The target is the bifunctional (p)ppGpp synthase/hydrolase RelA from Gammaproteobacteria.

Target sequence: MNSLEQRAKAFATQVHQNANQLRKYTNAPYIVHPAAVAELVRSVPHSPEMIAAAWLHDTVEDTQVTLDDIAQRFGTVVCRLCRNAD

Starting minibinder: SKFAKKIKKLFKKLEKGKDPKKAFVKFGKKEAEEMEGKPPEDMSEKEALNFLAEQMAKENPKFLEKFIKLLMKYAQ

A model of the two together, with the target as the first chain:
């Protein structure tokens, strides 16, 4: 596991855990599995940023994390990969 | 290039929200047959996706990025 992936995994784990407590009170299900998405990306030609994006891609939708937070912590490439396709 | 035009058309079709995995597999098998003569029945889904991803990366790294984004959005 590379350094970028380790940071992305740790951050995604923390922010989803925090949001999961709030989701328990709102009864909102968490149905996305970032580890499984990371393994899908790993099975094709990829960059380290793509793996990091796999861990992070639902944080903007499922937590209070913003795309600006992603860009600041992980760079503009990871941020671009997490942004919804136009 | 001719391949780039085919890829752009495929991406436009897939932006309509259908599951992209089956479409990518079908496209990858077709391109492998056209480029390398490999019969589509001899390719697994994993092999077809990997072939397509390699060709996209060679053509334009942005194509690989879009391929990954679509798979992430509709995976699971």
């Amino acid at each position: 596991m590379n350094s970028l992936e380790q940071r992305a995994k740790a951050f995604a784990t923390q922010v989803h855990q925090n949001a999961n407590q709030l989701r328990k009170y709102t009864n909102a299900p968490y149905i996305v599995h970032p580890a499984a998405v990371a393994e899908l990306v790993r099975s094709v030609p990829h960059s380290p940023e793509m793996i990091a994006a796999a861990w992070l891609h639902d944080t903007v939708e499922d937590t209070q994390v913003t795309l600006d937070d992603i860009a600041q912590r992980f760079g503009t490439v990871v941020c671009r990969l997490c942004r919804n396709a136009d | 290039s001719k391949f780039a035009k085919k890829i752009k058309k495929l991406f436009k079709k897939l932006e309509k929200g259908k599951d992209p995995k089956k479409a990518f597999v079908k496209f990858g098998k077709k391109e492998a047959e056209e480029m390398e003569g490999k019969p589509p029945e001899d390719m697994s889904e994993k092999e077809a996706l990997n072939f397509l991803a390699e060709q996209m990366a060679k053509e334009n790294p942005k194509f690989l990025e879009k391929f990954i984004k679509l798979l992430m959005k509709y995976a699971q």

Every structure and every change in binding described here is computed, not measured.

What does the replacement E15→S do in the binder's first helix?

Prediction: Binding is essentially unchanged. E15 only grazes the target's D86, and serine finds no lasting partner, which suggests that this position contributes little. The starting design remains the running best.

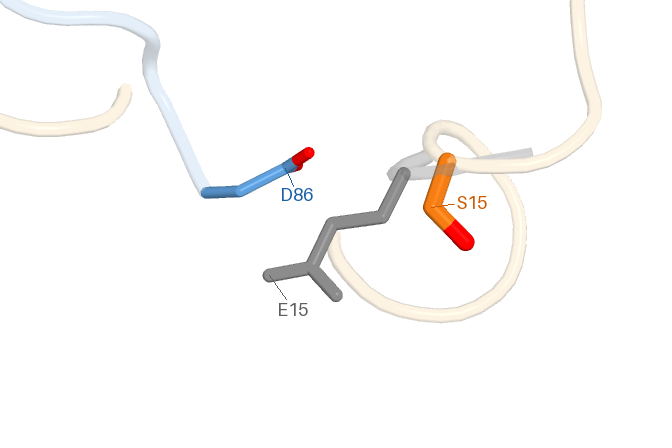
E15→S beside the target's D86, with the old side chain in gray, the new one in orange and the target in blue. Only one of the repeated predictions is pictured each time, with dashes for its possible hydrogen bonds; the text follows the consensus of the predictions, so the two can differ.

How does the binder fare with E31→L + M72→I?

Prediction: This mutant is predicted to bind better and becomes the running best. In helix 4, I72 keeps methionine's contacts with the target's V37, A53, A54 and H57 and adds V41. A stiffer, branched side chain may suit this largely nonpolar patch. Position 31, in helix 2, has no persistent target contact either way, but the two replacements arrive together, so neither can take sole credit.

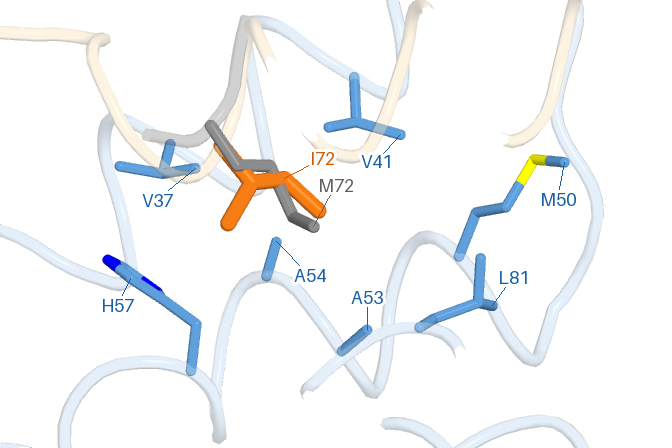
M72→I among the target's V37, V41, A53, A54 and H57.

What happens when E65→D shortens an acidic side chain in helix 4?

Prediction: The mutant scores far below the running best. E65 forms a salt bridge with the target's R80 and rests against L81. Aspartate has the same charge but is one methylene shorter, and it loses the bridge, only skimming the target's M50 and L81. Reach appears to matter, and a new contact between the binder's F67 and the target's V44 does not compensate.

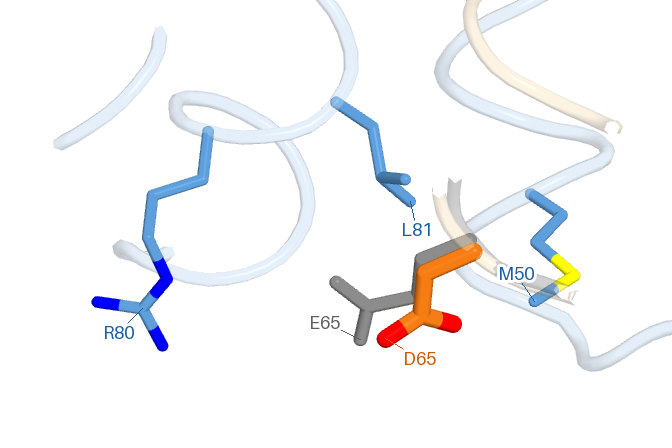
E65→D with the target's M50, R80 and L81.

What about E54→S + K69→E + Q76→A?

Prediction: The combination is predicted to be neutral and is not kept. Position 69 trades hydrogen bonds to the target's backbone at R80 and R83 for one to N84, while staying against L81. S54 loosens contact with the target's P45, and A76 gives up a faint touch on H33. New contacts elsewhere, with the target's S43, A85 and D86, may offset the losses.

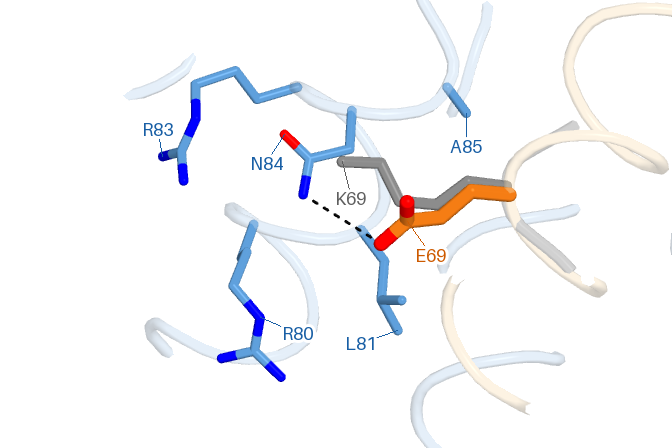
K69→E near the target's R80, L81, R83 and N84.

How does F67→L in helix 4 compare?

Prediction: It scores level with the running best, which stays as it is. Phenylalanine only brushes the target's V44 and leucine makes no stable contact, so there seems to be little to lose here in this design.

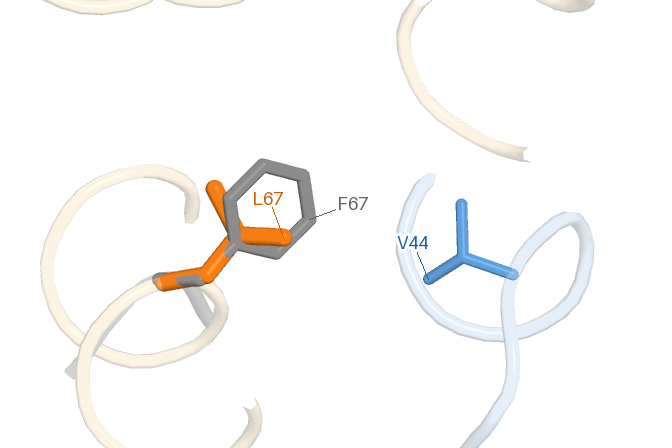
F67→L next to the target's V44.

What comes of removing a methyl group from the binder's helix 3 with A53→G?

Prediction: Predicted binding is improved, and G53 joins the running best. Alanine sits against the target's P45, whereas glycine hardly reaches it. Meanwhile, the binder's F67 settles onto the target's V44. Glycine usually costs helix stability, but here the smaller residue may let neighboring side chains seat more closely.

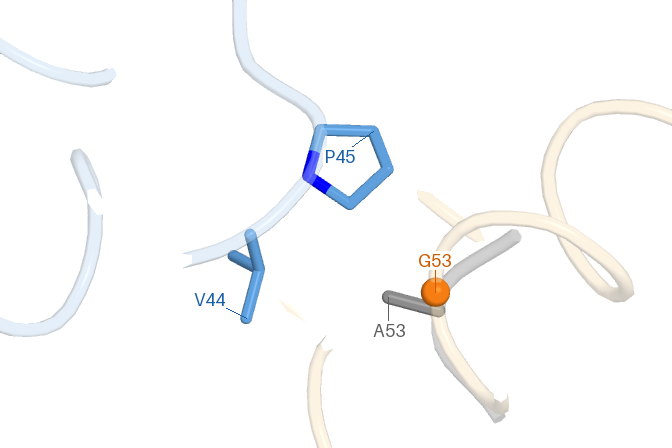
The binder's A53→G beside the target's V44 and P45.

Where does F67→Y + I72→G + A75→V leave the design?

Prediction: It is predicted to bind far worse, and the mutant cannot be placed reliably on the target. In the running best, F67 meets the target's V44, A75 meets V37, and I72 covers the patch around V41 and A53. Stripping away the isoleucine side chain is a plausible cause, although the added hydroxyl at 67 or bulk at 75 could contribute.

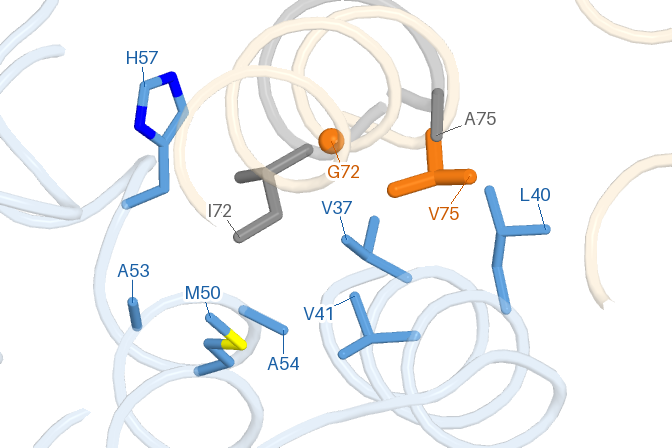
I72→G + A75→V laid onto the earlier design's pose, with target residues including V37, V41, A53 and H57.

What is the effect of K46→L + A75→Q?

Prediction: The pair is predicted to be strongly deleterious. No trustworthy binding arrangement emerges, leaving only the old contacts as a guide. K46, in helix 3, lightly touches the target's S43, while A75, just past helix 4, lies against V37. A long, polar glutamine may fit poorly beside that valine, though its effect is not isolated.

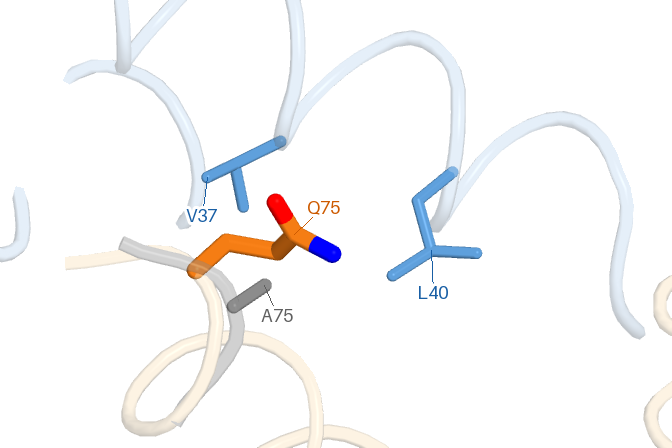
A75→Q with the target's V37 and L40.

How does helix 3 respond to K46→Y + E54→I?

Prediction: Predicted binding is sharply reduced. Y46 makes fuller contact with the target's S43 than lysine does, and I54 lies against P45 as glutamate does. Elsewhere, the binder's K69 loses its hydrogen bond to the backbone of the target's R83. These modest shifts do not readily explain so large a drop.

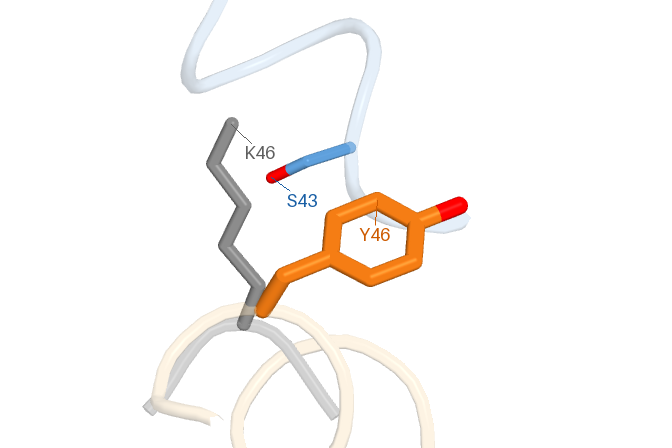
K46→Y beside the target's S43.

What follows from L49→F + E65→L + A75→V?

Prediction: This mutant scores far below the running best, with no dependable model of the complex. Leucine cannot reproduce E65's salt bridge to the target's R80, a loss shared with E65→D. The other replacements add bulk where L49 skims the target's L40 and V44 and where A75 meets V37, so crowding is also possible.

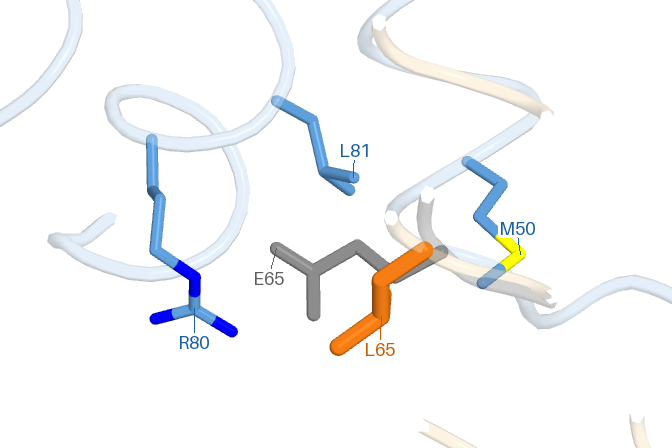
E65→L laid onto the earlier design's pose, near the target's M50, R80 and L81.

What does K46→L + I68→F + Q76→K bring?

Prediction: The mutant is predicted to bind worse. L46 leans more fully on the target's S43, and K76 swaps contact with H57 for a salt bridge to E61. F68 keeps isoleucine's contacts with the target's V41 and M50 and extends to A53 and L81. However, the binder's I72, one helical turn away, loses the target's V41, A53 and A54. The large ring may gain its contacts at its neighbor's expense.

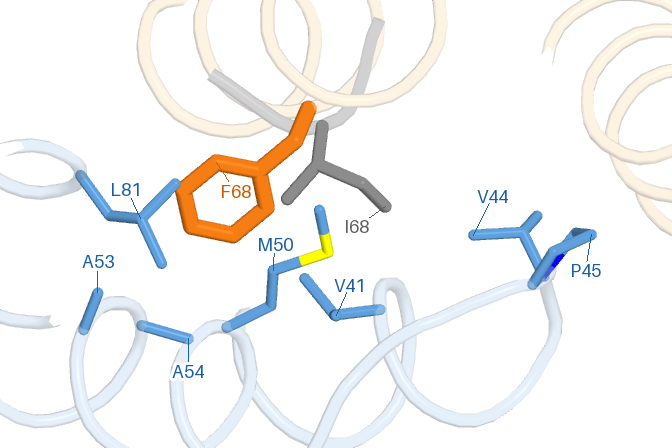
I68→F among the target's V41, M50, A53 and L81.

How does helix 4 take L64→F + I72→P?

Prediction: Predicted binding is greatly reduced, and the binder's placement becomes uncertain. Proline lacks the backbone hydrogen that a helix uses for bonding, so it may distort the segment where I72 meets the target's V37, V41, A53, A54 and H57. Enlarging L64, which rests on the target's P45 and M50, could also play a part.

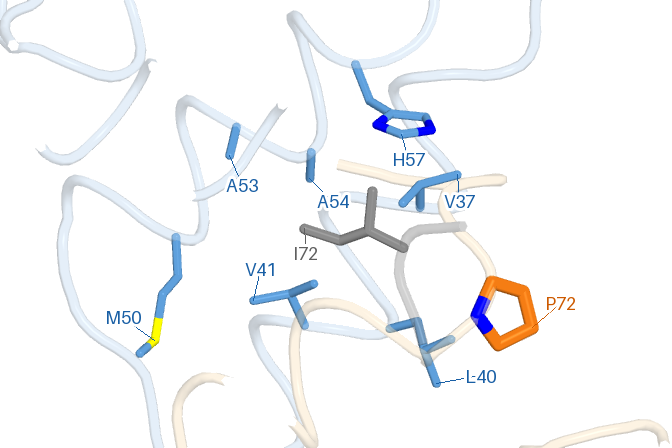
I72→P laid onto the earlier design's pose, facing the target's V37, V41, A53, A54 and H57.

What if E65→K reverses the charge at position 65?

Prediction: This single replacement is predicted to be highly deleterious, and no convincing complex forms in the model. It puts a positive charge where glutamate pairs with the target's positively charged R80 and touches L81. Taken with E65→D, it suggests that the position needs both negative charge and sufficient length.

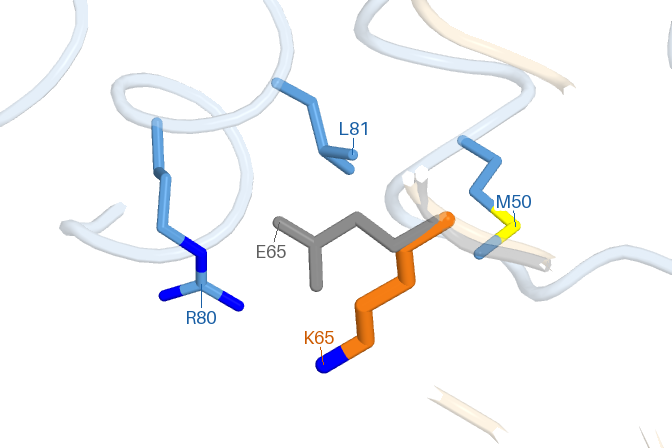
E65→K laid onto the earlier design's pose, with the target's M50, R80 and L81.

How does E54→Q + I68→V + K69→V perform?

Prediction: It scores above the running best, and all three replacements are carried forward. Q54 retains contact with the target's P45, and V68 with V41 and M50. V69 nestles against the target's N84 and A85, giving up lysine's contact with L81, backbone hydrogen bond to R83 and salt bridge to D86. The binder's I72 and K73 also reach A85, while L64 leaves the target's M50. Compact side chains may let helix 4 sit closer to A85, but the individual contributions are unresolved.

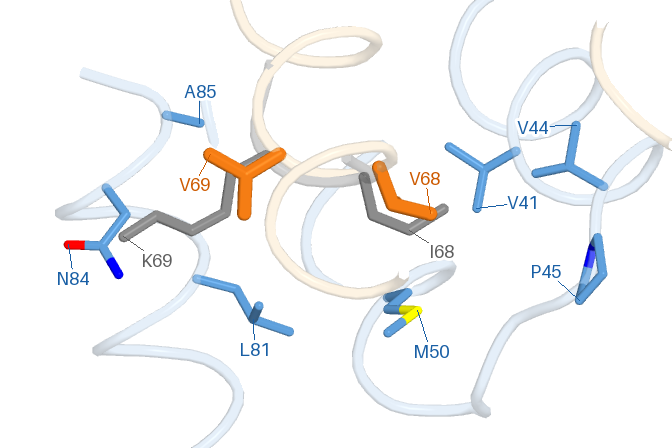
I68→V + K69→V with target residues including V41, M50, N84 and A85.

What do the loop replacements P39→G + Q76→S do?

Prediction: Predicted binding is about the same, so the running best stands. Neither proline nor glycine at 39 holds a target contact. S76 loses glutamine's hydrogen bond to the target's D58, which suggests that this bond at the binder's tip is worth little.

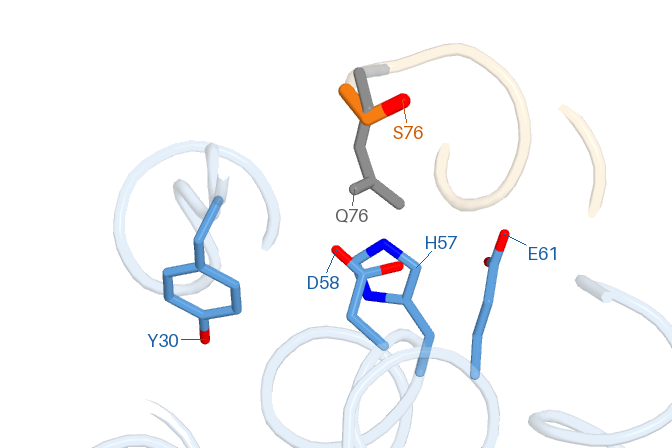
Q76→S near the target's Y30, H57, D58 and E61.

What happens with K73→F + A75→S?

Prediction: The pair is predicted to be deleterious. F73 keeps lysine's contact with the target's A85 and adds H57 and C82, but S75 loses alanine's contact with V37 and merely grazes L40. The binder's I72 also parts from the target's A85, and Q76 loses its hydrogen bond to D58. The bulky ring, the polar serine or both may unsettle this end of helix 4.

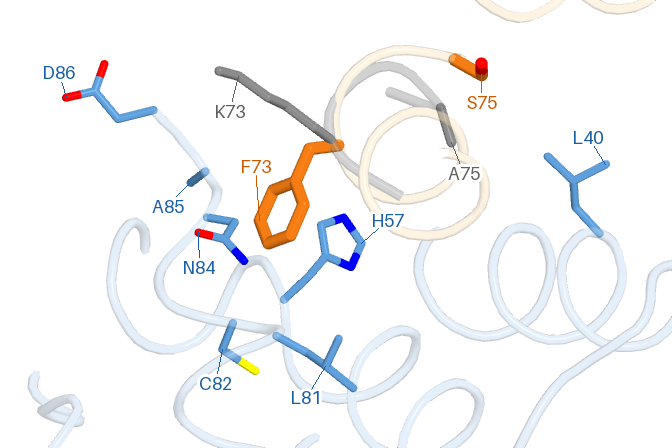
K73→F + A75→S with the target's L40, H57, C82 and A85.

The overall best design carries E31→L + A53→G + E54→Q + I68→V + K69→V + M72→I and is predicted to bind far better than the starting design, with a confidently modelled interface.

Final sequence: SKFAKKIKKLFKKLEKGKDPKKAFVKFGKKLAEEMEGKPPEDMSEKEALNFLGQQMAKENPKFLEKFVVLLIKYAQ

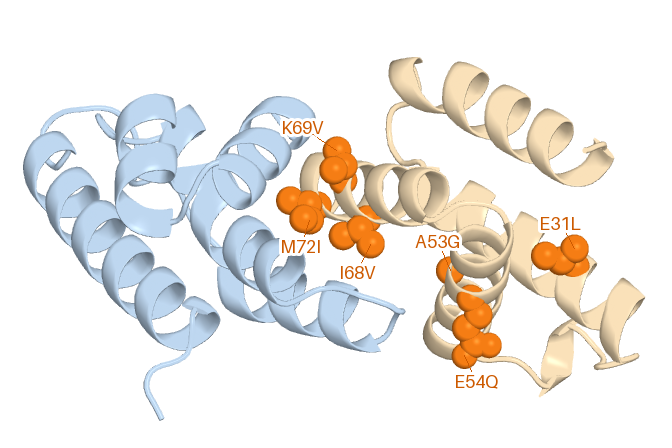
The whole final complex, with the target in pale blue, the binder in pale orange and side chains that differ from the start as orange spheres.

For this target, the predictions favor an interface carried mainly by the binder's helix 4. The clearest preference is glutamate at 65, with the charge and reach to pair with the target's R80. Alongside it, the best design uses compact, branched hydrophobic residues: V68 against the target's V41 and M50, V69 against N84 and A85, and I72 across V37, V41, A53, A54, H57 and A85. The binder's L64, F67, L71 and A75 extend this surface over the target's P45, V44, L40 and V37, respectively. In helix 3, glycine is favored over alanine at 53, while K46 and Q54 rest on the target's S43 and P45.

The predictions argue against shortening E65 or giving up its negative charge. With less certainty, because these replacements come in combinations, they also disfavor glycine or proline at 72, anything larger than alanine at 75, phenylalanine at 64, 68 or 73, and leucine or tyrosine at 46. Extra contacts from a bigger side chain are no guarantee of better predicted binding, especially when I72 loses some of its own.